# A nanobody against a DUF6876 domain

The surface this nanobody covered, on a DUF6876 domain-containing protein from Pseudomonadota, had three parts: a largely hydrophobic patch of strands, a loop near the N-terminus, and the helical tail of the chain. Nothing was tested at the bench, so all structures and changes in binding described here were computed.

Target sequence: MDSSQLKHNMAQFTGTENYYRHVLSRMKYTDGVQFFAENAGGGAYWFLDIVGTELIEIQQSQPFISIKLRAQDNKADISATDGNDSPLYKRHIEFTDCPDGVWEFYLIDGIMLLTREY

Starting nanobody: QVQLQESGGGLVMTGGSLRLSCAVSGRSVSDYDVAWFRQAPGKEREFVSGMLGYVGRTYSADSVKDRFTISRDKTKNTVYLQMNSLKPEDTAVYYCAAARLVLKALMEREEKYDYWGQGTQVTVSS

Folding the sequences together gives this model.
């Protein structure tokens, strides 16, 4: 699914009917996040793994985390901020097949969701 | 545990204004999604306006979006509903409600809110 198709389909998620449990952590995620994980490139569960193992640790002191995945030219940068744009986390990804774009998420009380779902 | 207490209701003439307050105790108001609901006699309780705690984004029912504004004062730990251009059909008991996380598409669903105030009566006369 290319970047435009992925963005279009993700815009349909404005809430969730189900919560899914992340296999490597206590993190849960929404229908919209599952759709991203299944359809971004060959799959983006590697991204959920990073959020669920590294960003969830920050949640104890930061109940609200804003996350951006900036993918371009088969590389990506992950950044996370608090509710005031203060930096909390950065990581560079040397190789990914995630479609080009800026993909935006929240992590709230251990739940990963699309920003459009909040 | 969170406790909510509404105030500011009363009798007002058509076209008038009132400001309702929802005092939040026990926890910070910024950590909760807060909404106002209202119930007129013989009717089901309906969503009026809501505010997402972490992002401060607000939503209002179409019937009131041009006349009612939700806001908060973090130093007083209080959520407000400013009601302008009041009409007789706005007569109801107004309730504030809170939950930790209410997703956007579910904000109007009263069963998603865990904490409720006792309500304050608003009566709009002709």
């Amino acid at each position: 699914m290319d970047s435009s198709q992925l963005k279009h389909n993700m815009a349909q998620f404005t809430g969730t009917e189900n919560y899914y449990r992340h296999v490597l952590s206590r993190m849960k995620y929404t229908d919209g996040v599952q759709f991203f994980a299944e359809n971004a490139g060959g799959g983006a569960y590697w991204f959920l793994d990073i959020v669920g193992t590294e960003l969830i640790e920050i949640q104890q002191s930061q109940p609200f985390i804003s996350i951006k995945l900036r993918a371009q030219d088969n590389k990506a940068d992950i950044s996370a901020t608090d509710g005031n744009d203060s930096p909390l986390y950065k990581r560079h990804i040397e190789f990914t097949d995630c479609p080009d774009g800026v993909w935006e998420f929240y992590l709230i009380d251990g739940i990963m969701l699309l920003t459009r779902e909040y | 545990q969170v406790q909510l207490q509404e105030s500011g209701g009363g009798l007002v003439m058509t076209g008038g204004s009132l400001r309702l307050s929802c005092a939040v105790s026990g926890r910070s108001v910024s950590d909760y999604d807060v909404a106002w609901f209202r119930q007129a006699p013989g009717k089901e309780r309906e969503f009026v306006s809501g505010m997402l705690g972490y992002v401060g984004r607000t939503y209002s029912a179409d019937s009131v979006k041009d006349r009612f504004t939700i806001s908060r004062d973090k130093t007083k730990n209080t959520v407000y509903l400013q009601m302008n251009s009041l009409k007789p059909e706005d007569t109801a008991v107004y309730y504030c409600a809170a939950a930790r996380l209410v997703l956007k598409a579910l904000m109007e669903r009263e069963e998603k809110y865990d904490y409720w105030g006792q309500g304050t009566q608003v009566t709009v006369s002709s």

Numbering runs sequentially along each chain, without an antibody scheme. The target's last residue, Tyr118, lay among all three of the nanobody's CDR loops. Each candidate was built on and compared with the current lead, initially the starting design.

## Around the terminal tyrosine and the N-terminal loop

The first candidate, L52E+R57S, changed CDR2, where Leu52 had packed against the target's Tyr118 and Arg57 had hydrogen-bonded to its backbone. Predicted binding was weaker, and no reliable pose emerged. A charge beside the ring or the loss of arginine's reach could each have been responsible.

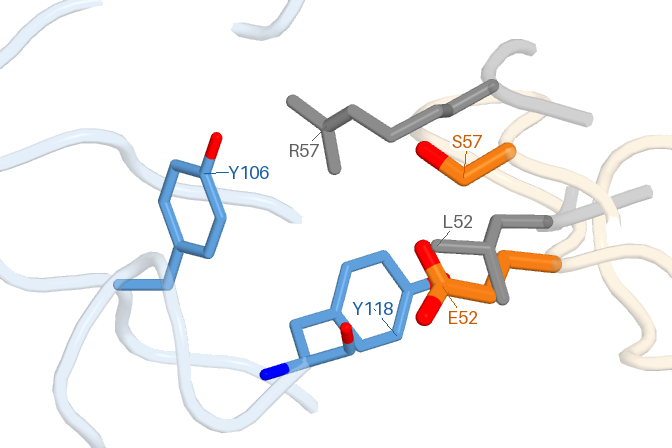
L52E+R57S near the target's Tyr106 and Tyr118, with old side chains gray, new ones orange and target residues blue. In every panel, a dashed line is a polar contact in that particular model; some don't hold up in repeat predictions, and the text doesn't count them.

In CDR3, V102H+L106F replaced residues that had only grazed the target, Val102 at Tyr118 and Leu106 at Thr16. The pair weakened predicted binding and left the placement uncertain. Such faint original contacts did little to explain why.

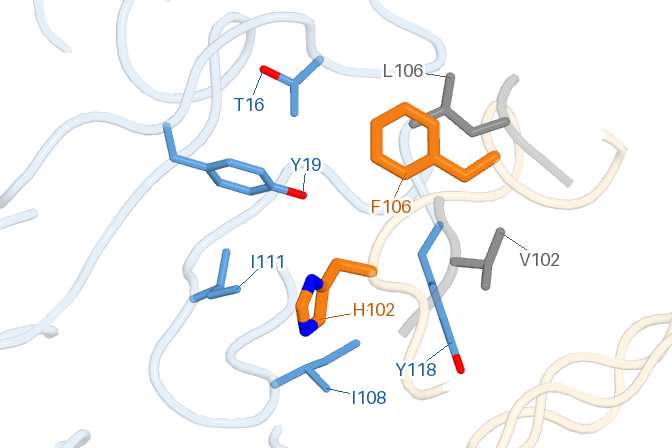
V102H+L106F laid onto the earlier pose, with the target's Thr16, Tyr19 and Tyr118.

L103E put an acid in place of a leucine that had rested on the target's Gly15, Thr16 and Glu117. Binding was predicted to be weaker, with no dependable pose. A carboxylate there would probably have been partly buried and repelled by Glu117.

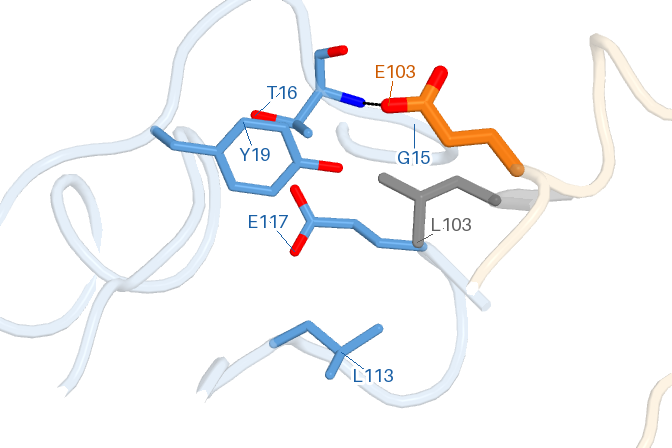
L103E beside the target's Gly15, Thr16 and Glu117.

L52W+L101V enlarged one leucine and shortened another. Both had touched the target's Tyr118, and Leu101 had also reached Ile108 and Ile111. Predicted binding came out weaker, and the complex was poorly defined. Crowding at 52 and lost packing at 101 were both plausible causes.

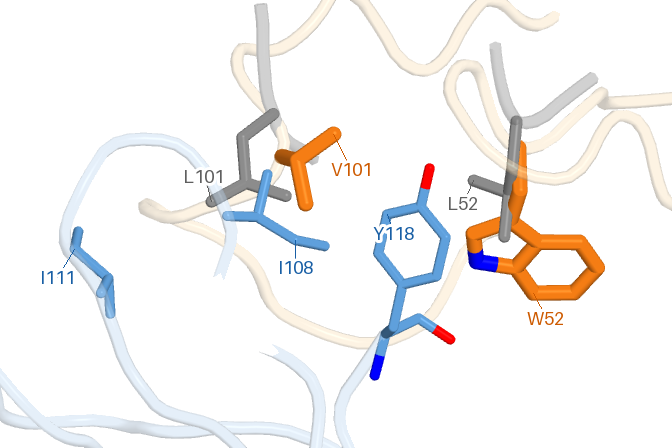
L52W+L101V with the target's Ile108, Ile111 and Tyr118.

Next came D33Y+A105Q. The nanobody's Asp33, in CDR1, had packed against and hydrogen-bonded to the target's Tyr118, while Ala105 had paired backbone to backbone with the target's Thr14. The result was weaker predicted binding without a trustworthy pose. Either larger side chain might have disturbed a close hydrogen bond.

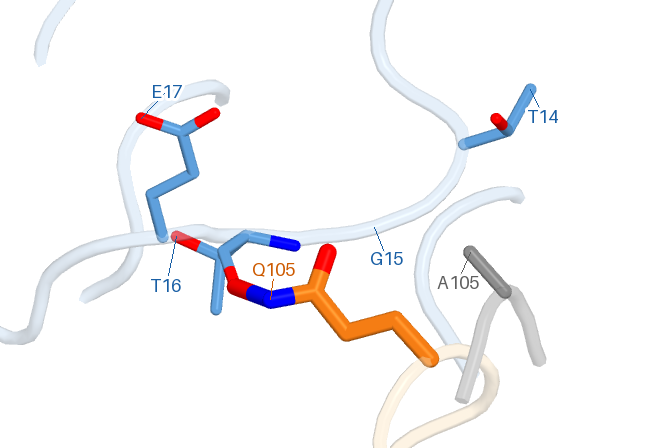
A105Q beside the target's loop from Thr14 to Glu17.

## CDR2 and the aromatic patch

V55Y introduced a ring where valine had sat against the target's Phe64 and Tyr118. Predicted binding weakened, and the nanobody found no settled position. Tyrosine may have been too bulky for the space between the target's rings.

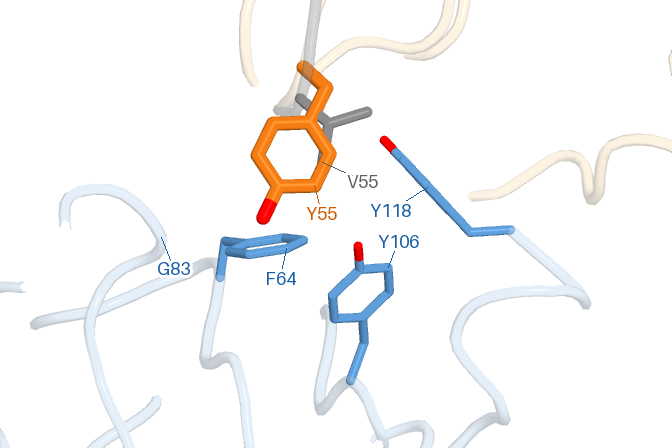
V55Y among the target's Phe64, Tyr106 and Tyr118.

V55E offered a charge to the same two rings in place of that valine. This too gave weaker predicted binding and an uncertain pose. Together, the two replacements suggested a site suited to a compact, nonpolar side chain.

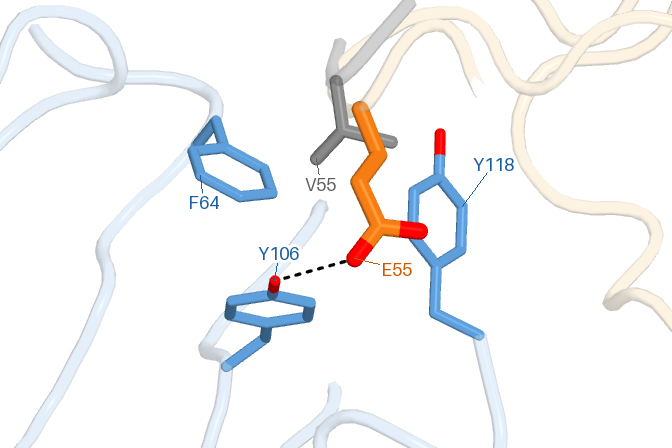
V55E with the target's Phe64, Tyr106 and Tyr118.

L52A trimmed the leucine lying against the target's Tyr118 to a methyl group. Predicted binding was stronger, and this candidate became the current lead. Ala52 still touched the ring, and the nanobody's Tyr59 gained a hydrogen bond to the backbone of Tyr118. The smaller residue probably let CDR2 settle more closely, which would also fit the earlier results with glutamate and tryptophan.

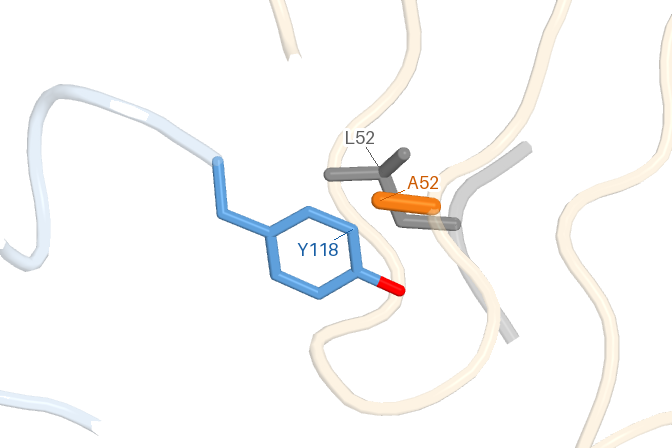
L52A next to the target's Tyr118.

Y54L removed a ring that had covered the target's Pro63, Phe64 and Ile108, at a position whose backbone hydrogen-bonded to Tyr118. Binding was predicted to be far weaker, and no convincing pose remained. Leucine kept the hydrophobic character but presumably could not supply the same broad, flat surface.

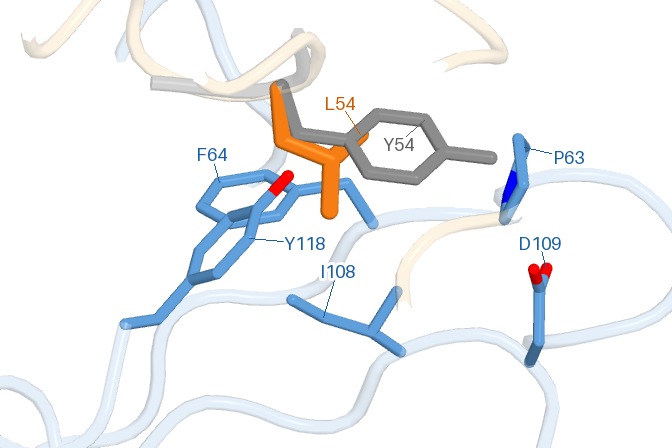
Y54L laid onto the earlier pose, with the target's Pro63, Phe64, Ile108 and Tyr118.

## Along the tail and the strands

K104W replaced a CDR3 lysine that had leaned on the target's Tyr118 and formed a main-chain hydrogen bond with Glu117. Predicted binding was weaker. Trp104 kept both interactions and added packing on the target's Thr14, so lost contacts were not the explanation. The site may have preferred a flexible, positively charged side chain.

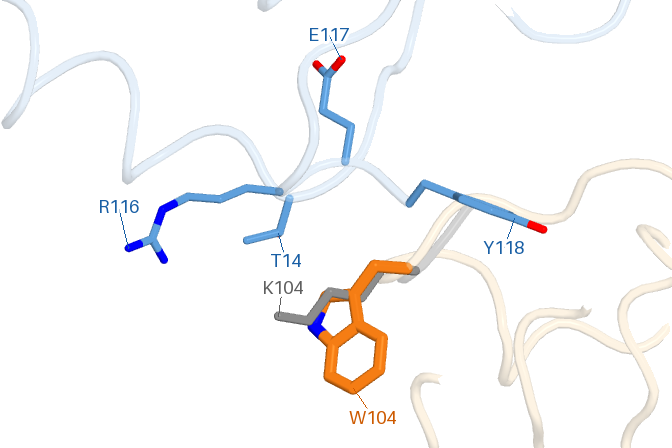
K104W with the target's Thr14, Arg116, Glu117 and Tyr118.

R57M+V102I exchanged the arginine bonded to the backbone of the target's Tyr118 and enlarged the valine that brushed the same residue. Together they weakened predicted binding. Met57 made no lasting contact, while Ile102 stayed as peripheral as valine. The missing hydrogen bond was the likelier cause, though neither replacement was tried alone.

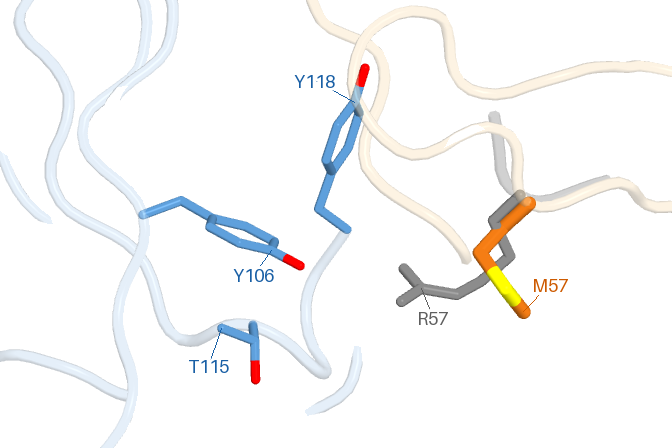
R57M near the target's Tyr106, Thr115 and Tyr118.

V102A shortened that same valine, with its glancing contact to the target's Tyr118. Predicted binding became far weaker, and the pose could no longer be trusted. The interface contacts did not account for so large an effect; perhaps valine supported the shape of CDR3 itself.

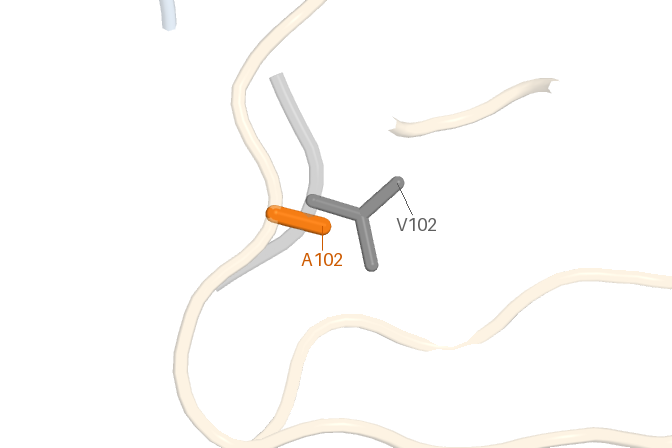
V102A, with no target residue close enough to be drawn.

L101F placed a ring where leucine, in the current lead, had packed on the target's Ile108 and Tyr118. It strengthened predicted binding and was carried forward alongside L52A. Phe101 kept those partners and also reached the target's Ile111 and Leu113. It apparently filled the hydrophobic patch more completely, consistent with the poorer showing of the earlier pair containing valine here.

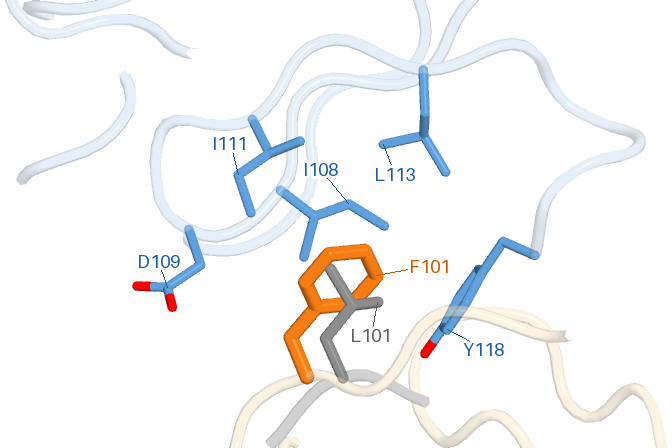
L101F against the target's Ile108, Ile111, Leu113 and Tyr118.

## The rim of the site

Y54V returned to the tyrosine that now spanned the target's Pro63, Phe64, Ile108 and Tyr118. Far weaker predicted binding followed. Val54 touched only Phe64, and the backbone hydrogen bonds from the nanobody's positions 53 and 54 to Tyr118 both disappeared. The ring thus seemed to hold the CDR2 backbone in place as well as cover the patch.

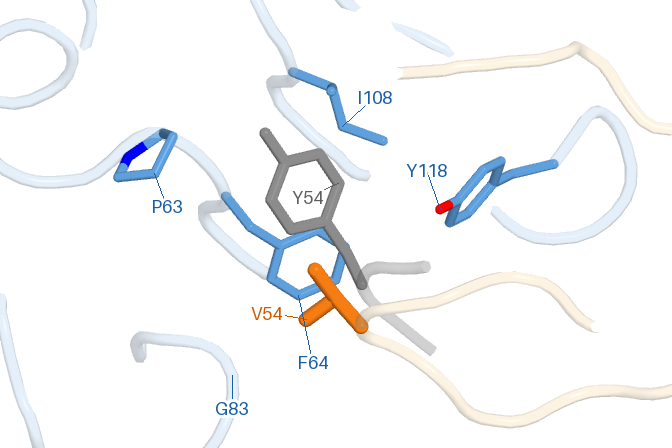
Y54V with the target's Pro63, Phe64, Ile108 and Tyr118.

Y59Q replaced the tyrosine that had been hydrogen-bonding to the backbone of the target's Tyr118 since L52A. Predicted binding was much weaker. Gln59 had no consistent contact with the target. Although glutamine can donate hydrogen bonds, it was probably too short and mobile to stand in for a hydroxyl on a rigid ring.

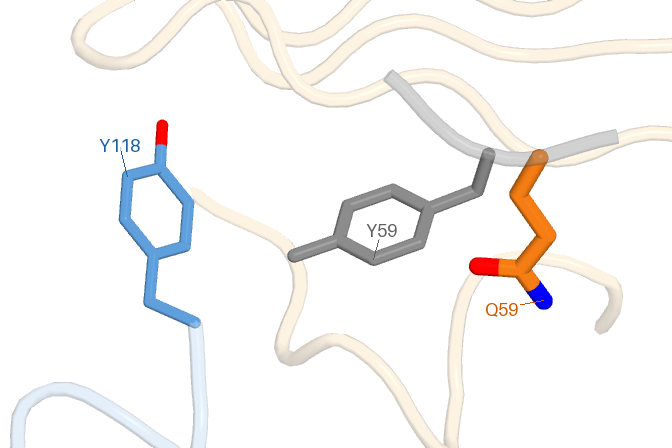
Y59Q near the target's Tyr118.

Y54F+L103D took the hydroxyl off the tyrosine covering the target's Pro63, Phe64, Ile108 and Tyr118, and put an acid in place of the leucine then packed on its Thr16, Tyr19, Thr30 and Glu117. Binding was predicted to be far weaker, with no credible pose. Given the earlier result with glutamate, the aspartate was suspect, leaving the value of the hydroxyl unresolved.

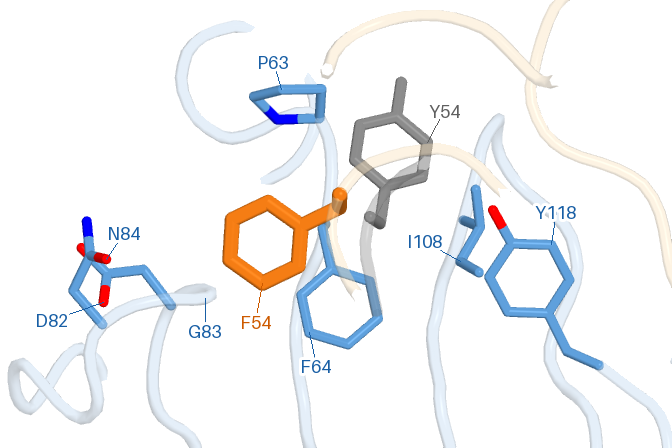
Y54F laid onto the earlier pose, with the target's Pro63, Phe64, Ile108 and Tyr118.

V55I+L103D combined the same exchange of Leu103 with a slightly larger residue for Val55, which lay against the target's Phe64, Tyr106 and Tyr118. Again predicted binding was far weaker. Ile55 preserved valine's contacts, whereas Asp103 traded all of leucine's packing for a hydrogen bond to the backbone of the target's Thr16. That pointed to the aspartate, though it was never tried alone.

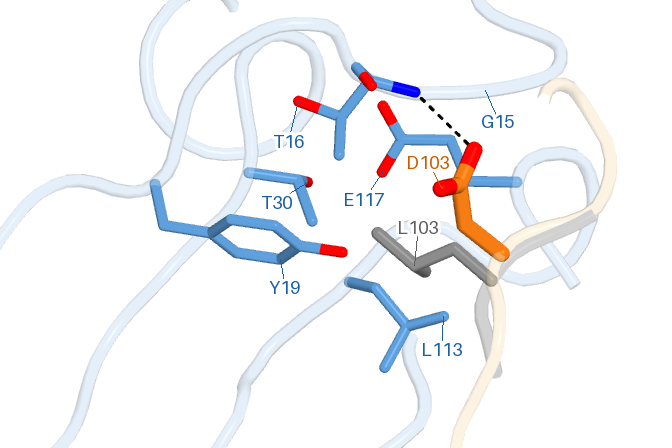
L103D among the target's Thr16, Tyr19, Thr30 and Glu117.

D31N+K104R neutralized a CDR1 aspartate that had skimmed the target's Pro63 and replaced the lysine that met its Glu117 and Tyr118. Predicted binding was stronger, making this the current lead. Asn31 made no persistent contact. Arg104 kept the main-chain bond and the packing, despite lying near the like charge of the target's Arg116, and the nanobody's Leu106 came to rest on the target's Glu17. CDR3 may have seated better, but the credit could not be assigned to either replacement.

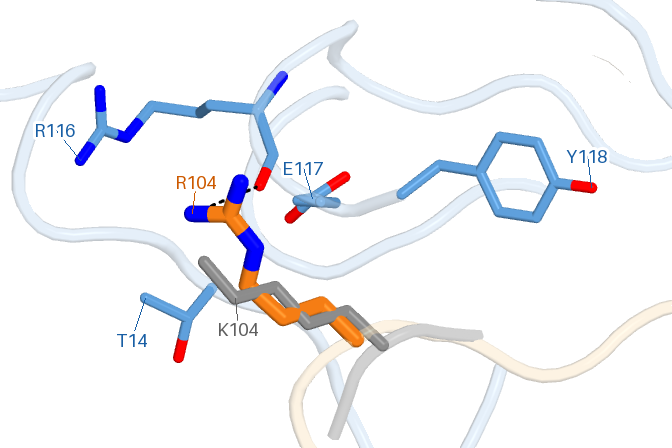
K104R with the target's Thr14, Arg116, Glu117 and Tyr118.

## What the target favored

The best design carried D31N+L52A+L101F+K104R. Its predicted binding was far stronger than that of the starting nanobody, although the modelled interface was only moderately certain.

Final nanobody: QVQLQESGGGLVMTGGSLRLSCAVSGRSVSNYDVAWFRQAPGKEREFVSGMAGYVGRTYSADSVKDRFTISRDKTKNTVYLQMNSLKPEDTAVYYCAAARFVLRALMEREEKYDYWGQGTQVTVSS

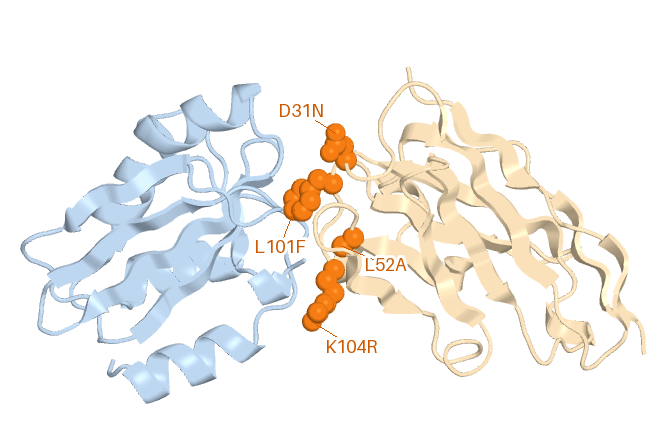
The final complex, with the target pale blue, the nanobody pale orange and the side chains that differ from the start as orange spheres.

The predictions favored a binder that enclosed the target's Tyr118. The nanobody hydrogen-bonded to that residue through Asp33, the backbone at 53 and 54, and the long side chains of Arg57 and Tyr59, with a small alanine at 52 apparently leaving room. On the hydrophobic patch, the preferred arrangement was Tyr54 over the target's Pro63, Phe64 and Ile108, a compact Val55 against its Phe64 and Tyr106, and Phe101 across its Ile108, Ile111 and Leu113.

Along the target's N-terminal loop and tail, the predictions favored a nonpolar leucine at nanobody position 103 and a flexible basic residue at 104. Main-chain bonds from 104 and 105 tied CDR3 to the target's Glu117 and Thr14, and the nanobody's Arg109 formed a salt bridge with the target's Glu17.

The replacements to avoid, on these predictions, were an acid at 103, tyrosine or glutamate at 55, tryptophan at 104, and any that gave up the ring at 54, the reach of Tyr59 or probably that of Arg57. Val102 was also best left in place, even though it hardly met the target.